The target is mitomycin resistance protein McrB, from Pseudomonadota.

Target sequence: MMPEDSPQQGETGQQRAAGKPAAPDGHGGLASLRNIGKAALADFAVLEIQTIGQLAGQDADHLYLTLCQKTRQRHDPCVHDVFAAAIHQARTGEARNWWCFTPQRKARQQDGSFPVYSPGL

Starting minibinder: MTFEEFRELLEDAIDRGEDRRIVKSLLRIYVEENGLSELVLRFTNRILDRAASSGYTNYSDYYLDAIFQIAQDALETGDEEELERAFEEFLDNL

The predicted pose of the binder on its target:
Amino acid sequence: MMPEDSPQQGETGQQRAAGKPAAPDGHGGLASLRNIGKAALADFAVLEIQTIGQLAGQDADHLYLTLCQKTRQRHDPCVHDVFAAAIHQARTGEARNWWCFTPQRKARQQDGSFPVYSPGL
Amino acid sequence: MTFEEFRELLEDAIDRGEDRRIVKSLLRIYVEENGLSELVLRFTNRILDRAASSGYTNYSDYYLDAIFQIAQDALETGDEEELERAFEEFLDNL
């Protein structure tokens, strides 16, 4: 049984927009990832992440906290969801909309397991 | 104008703190000029209004990226039912 090799959620022939990386040019490939626009590329530059290979080794909690620390501000938690989706795609090749990761992140906010940036720490 | 050119105009207007009515008017013009579904305008307005109703005056660039990605996917497929489903899914997760 291999239920995990089914990347589609709907069997009706419609999926989230697949194959968003239409033509990676070797610019590290980050711009070809789903969800990754100008804001995300700027955040990756702050994090010193330049390639999909580097991204595949990352942890979304760590990236989010590091971004907050380096910019000295608390970012919208959706940024964590964008990082989680990008890491997933870097590891597996599966492109998913970042808001697919939002429910589990909100659950972590409710149970206190979501990372919290505190400027005095 | 191209989708990317319009996205930059809208992002610039938001970054300058333009009145939400101006932002919504820019979006309406773009939708009408490109023959996009009225769903794009309606859902974008709902998302921006929800974001603003919390007392914040700024919009997240990531939310705009998501809206434009959904709209772009719909243009590529022409599937209006999928467009509506995608917007409802996004809105449900805000």

All structures and binding changes described here are computational predictions, not experimental observations.

## Round 1

Up, down or flat: how does D61→F + Q69→S affect predicted binding?

Result: Down, so the starting design remains the current lead. On the binder's fourth helix, F61 rests against target A39 as D61 did, while S69 trades packing on target R34 for a hydrogen bond. Binder N93 also leaves target T102. Neither change can be singled out.

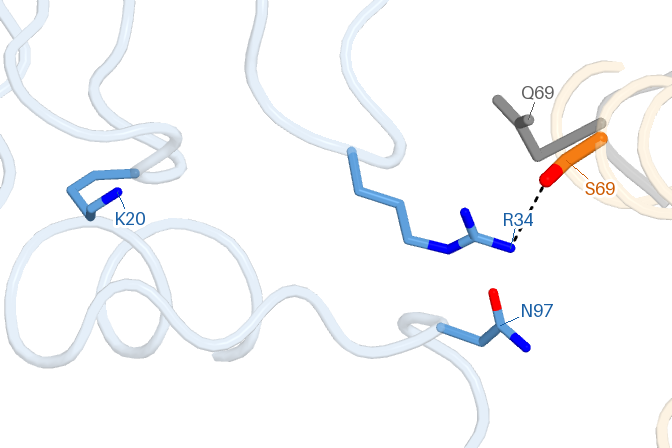
Q69→S near target K20, R34 and N97, with the old side chain gray, the new one orange and target residues blue. The close-ups each come from a single predicted structure, whose polar contacts are dashed; only those that persist from model to model count as bonds in the text.

## Round 2

What does Y62→L + D73→R do to recognition of the target?

Result: Predicted recognition suffers badly, and the model cannot place the binder reliably. Binder Y62 normally lies against target A39, A40, C78, V79 and V82 and hydrogen-bonds to D43. Leucine is shorter and lacks the hydroxyl. R73 also replaces a salt bridge to target R34 with a like charge. Either could be costly.

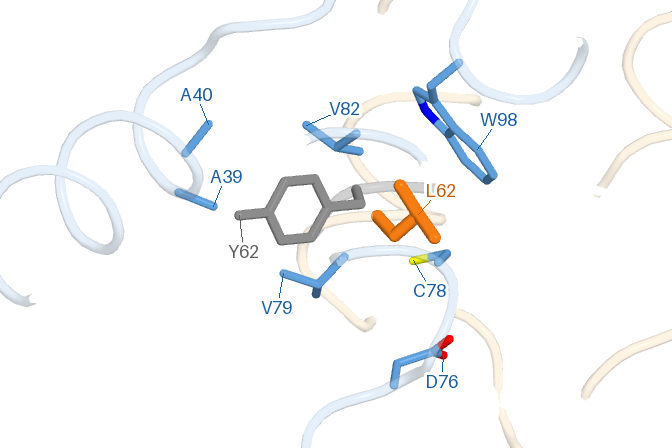
Y62→L, overlaid on the earlier pose, near target A39, A40, C78, V79 and V82.

## Round 3

Is modelled binding worse or better with S60→T + D79→Y?

Result: Neither, and the current lead stands. Binder S60 only grazes target D76 and C78, and T60 makes no lasting contact. Binder loop position 79 stays off the target with either residue.

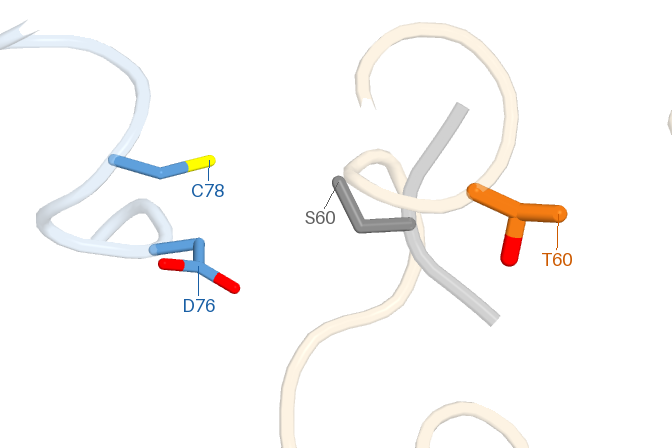
S60→T near target D76 and C78.

## Round 4

If you tried R50→Y + F90→A, what would you anticipate?

Result: Essentially no change in predicted binding, so neither is kept. Y50, on the binder's third helix, merely brushes target K106. On the fifth helix, F90 touches target W98 and W99, whereas A90 reaches only W99. New contacts, including binder N93 against W99, may compensate.

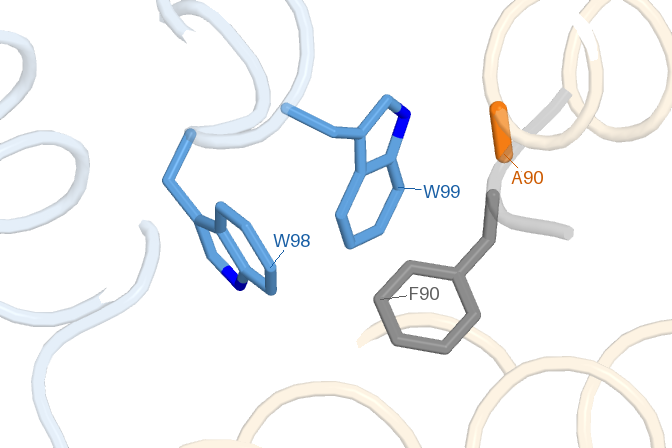
F90→A near target W98 and W99.

## Round 5

Would Y63→D + D65→R bind better or worse than the current lead?

Result: Much worse, by prediction, with no dependable binding position. Binder Y63 hydrogen-bonds to target D76 and lies against C78 and W98. Aspartate removes the ring and would bring negative charge toward D76. That seems the likelier problem, since binder D65 only skims target G37.

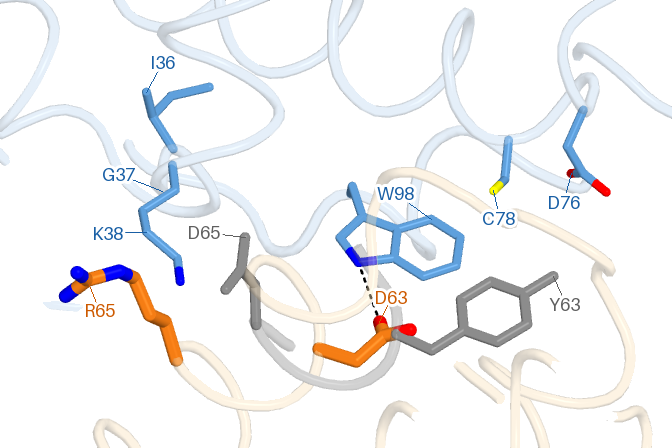
Y63→D + D65→R near target G37, K38, D76, C78 and W98.

## Round 6

Should I expect Y62→M + F90→Y to boost binding?

Result: No, expect a steep decline. The model finds no convincing complex. Methionine is hydrophobic, but offers neither the flat ring of binder Y62 nor its bond to target D43. The added hydroxyl at binder position 90 cannot be judged separately.

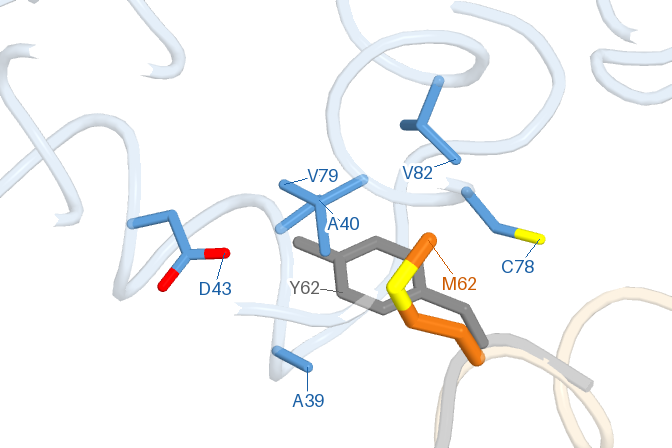
Y62→M near target A39, A40, D43, C78, V79 and V82.

## Round 7

Does D61→V + F90→R send predicted binding up, down or nowhere?

Result: Far down, leaving the binder's placement uncertain. Binder D61 had rested on target A39, and F90 on target W98 and W99. Since alanine at 90 was tolerated, the trouble may be arginine's charge in this nonpolar spot, or a branched valine within the helix.

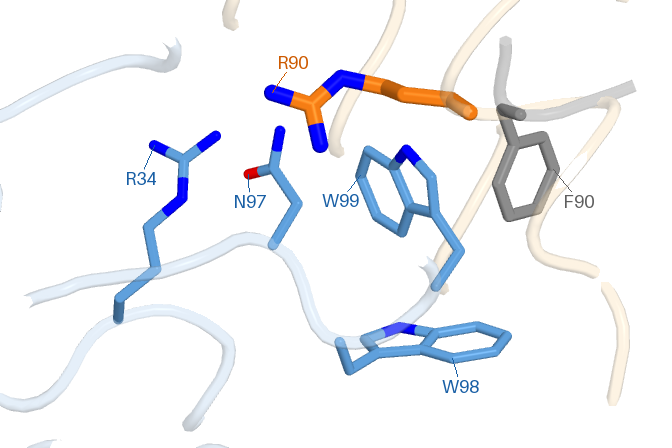
F90→R, overlaid on the earlier pose, near target R34, N97, W98 and W99.

## Round 8

How does Y62→F + E82→S affect recognition?

Result: Predicted recognition suffers. Binder F62 keeps the tyrosine's hydrophobic contacts and adds target W98, but cannot hydrogen-bond to target D43. Binder E82 had only a glancing contact with target Q15, so the missing hydroxyl is the more plausible cause.

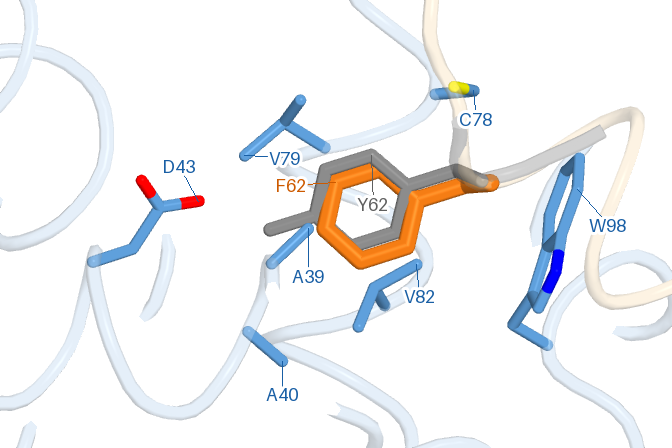
Y62→F near target A39, A40, D43, C78, V79, V82 and W98.

## Round 9

Is predicted binding worse or better with Y63→P + F90→A?

Result: Far worse, and no reliable complex emerges. Alanine at binder position 90 was tolerated earlier, which points to the proline. It removes the ring that meets target C78 and W98 and probably distorts the binder's fourth helix.

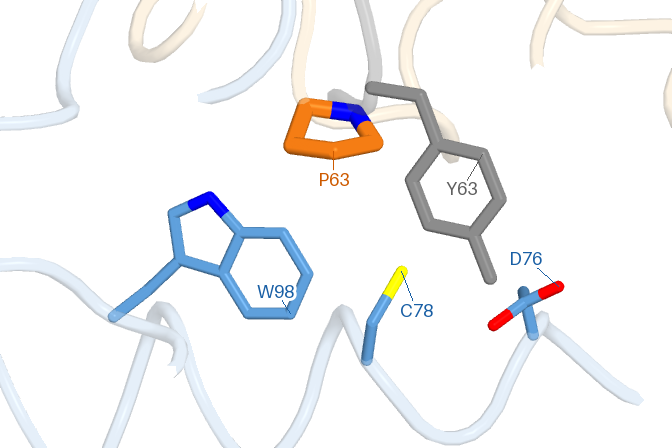
Y63→P near target D76, C78 and W98.

## Round 10

What outcome would you anticipate from Y63→F + N93→Q?

Result: A decline in predicted binding. Binder F63 still lies against target C78 and W98 but loses the hydrogen bond to D76. Near the binder's tail, Q93 shifts from target P103 toward W99, and binder L94 loses its backbone bond to target K106. Both lost bonds may contribute.

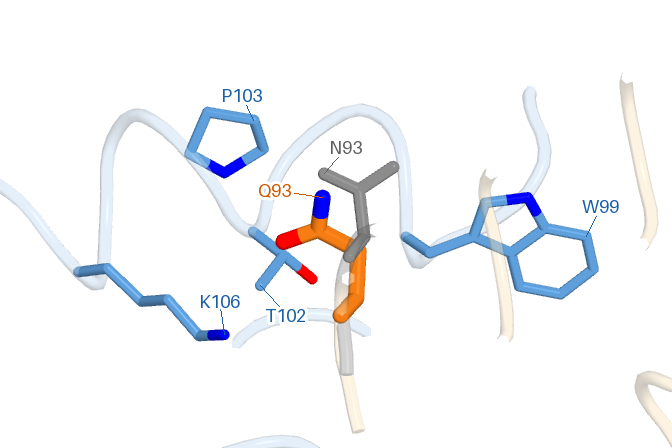
N93→Q near target W99, T102, P103 and K106.

## Round 11

Before I order Y63→A + N93→D, does it bind better or worse than the current lead?

Result: Predicted binding drops sharply, and the model cannot settle on a placement. Alanine strips binder position 63 of both ring and hydroxyl, a likely cause given the earlier changes there. D93 adds charge where the binder met target T102, P103 and K106, with an unknown share in the loss.

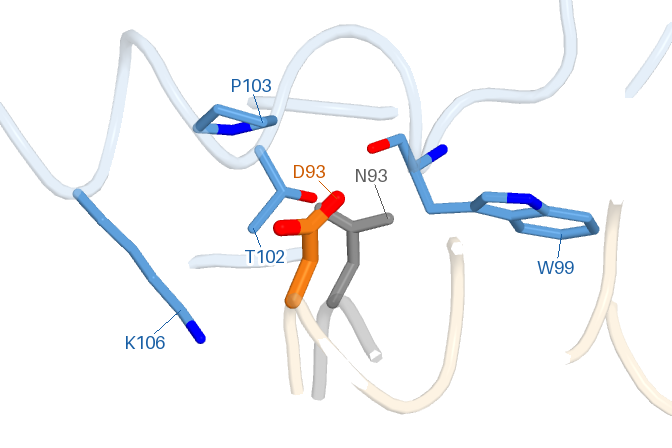
N93→D near target W99, T102, P103 and K106.

## Round 12

Should I expect a boost from Y59→D + A86→D?

Result: Yes, a boost is predicted, and this variant becomes the current lead. Neither old residue held a steady contact. Binder D59, early in the fourth helix, now hydrogen-bonds to target H75 and the backbone of D76, and touches V79. On the fifth helix, D86 forms a salt bridge with target R16. Binder N58 also gains a bond to target Q73. Together these apparently outweigh D59's closeness to the like-charged target D43 and some lost tryptophan packing.

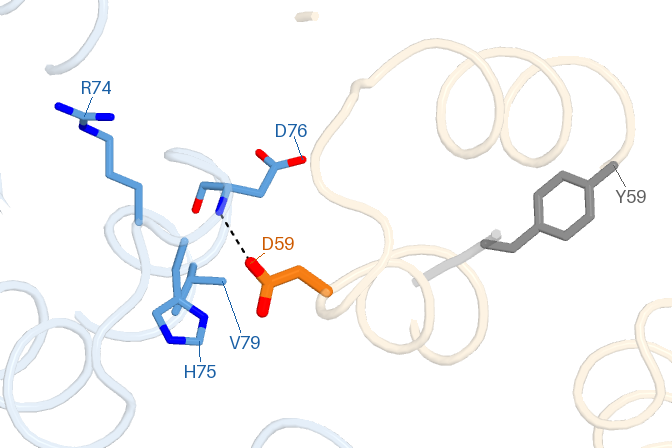
Y59→D, with the old binder overlaid on the new pose, near target R74, H75, D76 and V79.

## Round 13

Up, down or flat: where does N58→H + Y62→E take predicted binding?

Result: Steeply down, with no trustworthy placement. Glutamate at binder position 62 would put a charge into a largely hydrophobic pocket, beside the acidic target D43. Replacing binder N58 may also disrupt its bond to target Q73.

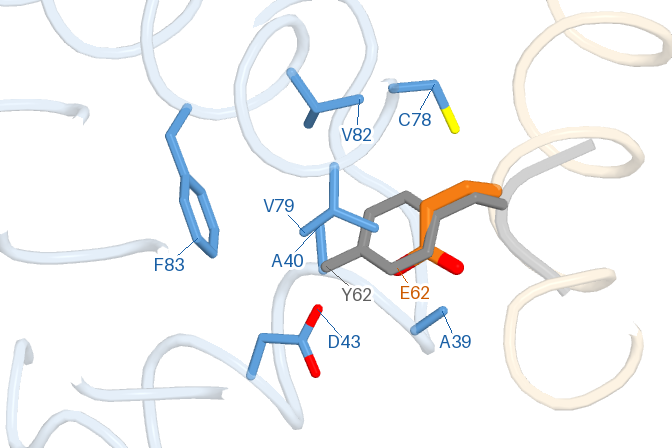
Y62→E near target A39, A40, D43, V79, V82 and F83.

## Round 14

How well is the target recognised with N58→V + N93→Y?

Result: Less well, the model predicts. Binder V58 cannot make the asparagine's hydrogen bond to target Q73 and loses contact. The bulkier Y93 lies against target W99 and T102, but gives up P103 and a bond to the W99 backbone. Binder D65 also loses its bond to the target K38 backbone, so the cost may be spread out.

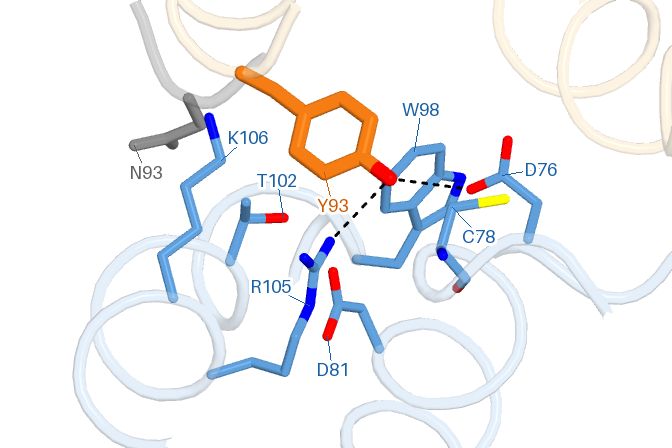
N93→Y near target W98, T102, R105 and K106.

## Round 15

Is modelled binding worse or better with E89→Q + F90→Y?

Result: Better, and both changes join the current lead. Binder Y90 leaves target W98 to lie across W99, C100 and P103, while Q89 withdraws from W99. Binder Y63 and A66 now touch target W98, and Q69 bonds to target N97, though binder E11 loses its salt bridge to target K38. The gain may reflect a better overall fit around the tryptophans.

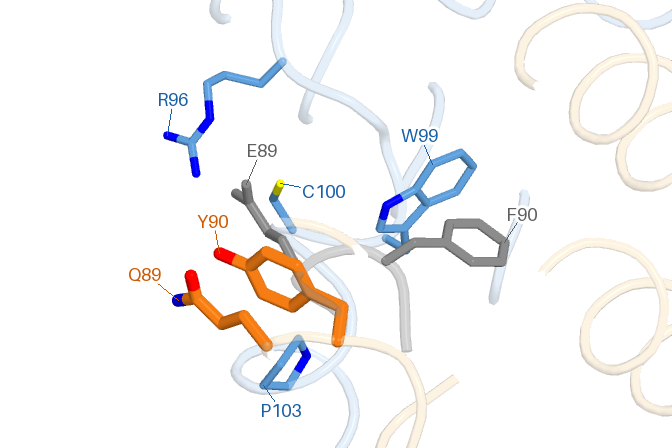
E89→Q + F90→Y, with the old binder overlaid on the new pose, near target R96, W99, C100 and P103.

## Round 16

If you tried Y56→M + Y90→W, what would you expect?

Result: A large predicted decline. Binder loop residue Y56 lay along target R74, H75, D76 and P77, and methionine holds none of them. W90 keeps the tyrosine's partners, but binder N58 and L94 lose their bonds to target Q73 and K106. Either the detached loop or the larger ring could be responsible.

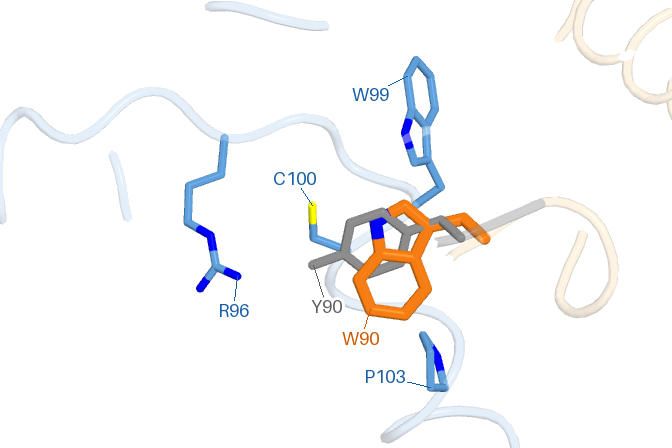
Y90→W near target R96, W99, C100 and P103.

## Round 17

Is Y56→D + E76→R a better or worse binder than the current lead?

Result: Better, by prediction, so it takes over as the current lead. Binder D56 gives up the tyrosine's packing but hydrogen-bonds to target Q73. Binder N58 switches from Q73 to bond with target D43 and the A39 backbone. Position 56 thus seems to need a useful contact more than a ring. Binder R76 makes no steady contact, though its charge could matter indirectly.

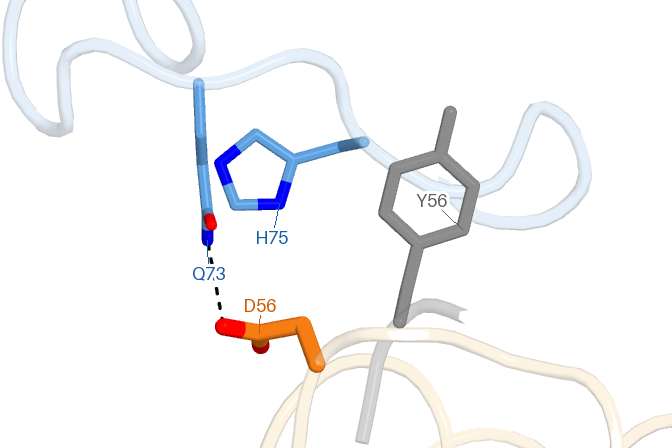
Y56→D, with the old binder overlaid on the new pose, near target Q73 and H75.

## Round 18

Should I expect E11→R + D59→Q to strengthen binding?

Result: No, expect a large decline. Binder Q59 removes the like charge near target D43, but loses the bonds to target H75 and the D76 backbone. Nearby, binder S54 and N58 lose their bonds to target D76 and A39. Binder E11, on the first helix, only grazed target K38, so losing the short aspartate is the likelier cause.

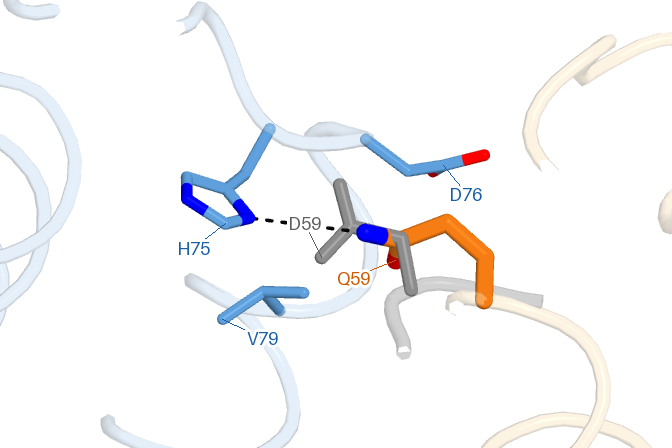
D59→Q near target H75, D76 and V79.

## Round 19

Up, down or flat: how does F87→Y + N93→D affect predicted binding?

Result: Flat, and the current lead stays. On the binder's fifth helix, Y87 sits more firmly against target W99. D93 keeps the contact with target P103 and the backbone bond to K106, while binder L94 loses its own bond to K106. This tolerance suggests that Y63→A drove the loss in round 11.

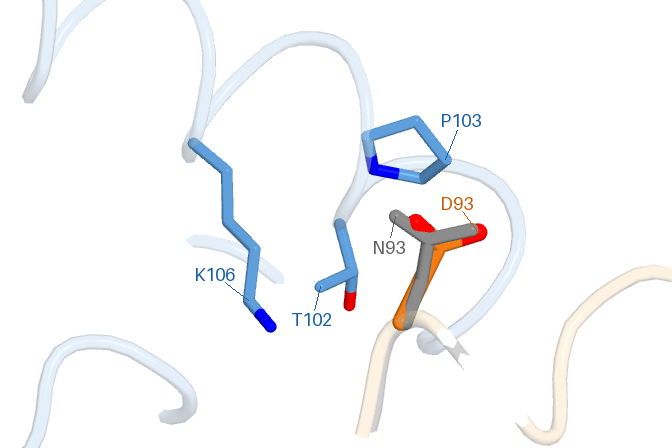
N93→D near target T102, P103 and K106.

## What this target wants

The best design comes from round 17 and carries Y56→D + Y59→D + E76→R + A86→D + E89→Q + F90→Y. It is predicted to bind far better than the starting design, with a confidently modelled interface.

Final sequence: MTFEEFRELLEDAIDRGEDRRIVKSLLRIYVEENGLSELVLRFTNRILDRAASSGDTNDSDYYLDAIFQIAQDALRTGDEEELERDFEQYLDNL

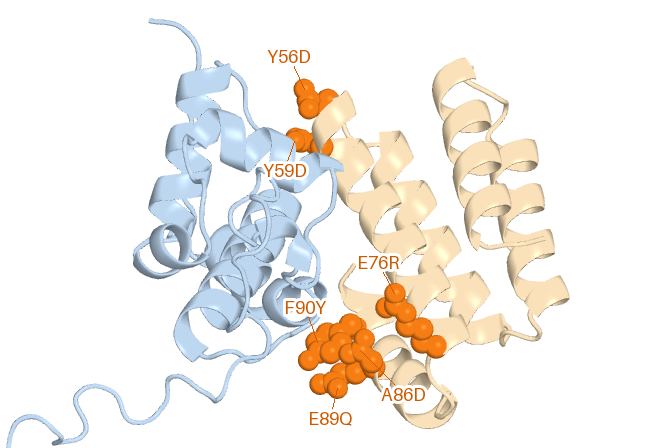
The final complex, with the target pale blue, the binder pale orange and side chains that differ from the start as orange spheres.

The predictions favor tyrosine at binder positions 62 and 63, each pairing hydrophobic packing with a hydrogen bond to a target aspartate, D43 and D76 respectively. Variants with phenylalanine at either position fare worse, and those without a ring far worse, although each also carries another change.

Beside this core, they favor short polar side chains: binder D56, N58 and D59, bonding to target Q73, D43 and H75 respectively. Around target N97, W99 and P103, they favor binder D86, which ends up hydrogen-bonded to N97 and W99, and the ring of Y90. Binder Q69 and D73 hold target R34, while the binder's tail meets target K106 through its backbone.

The predictions argue against charge or proline in place of the central tyrosines. With less certainty about the cause, they also disfavor methionine at binder position 56, glutamine at 59, arginine at 73, arginine or tryptophan at 90, and larger side chains at 93.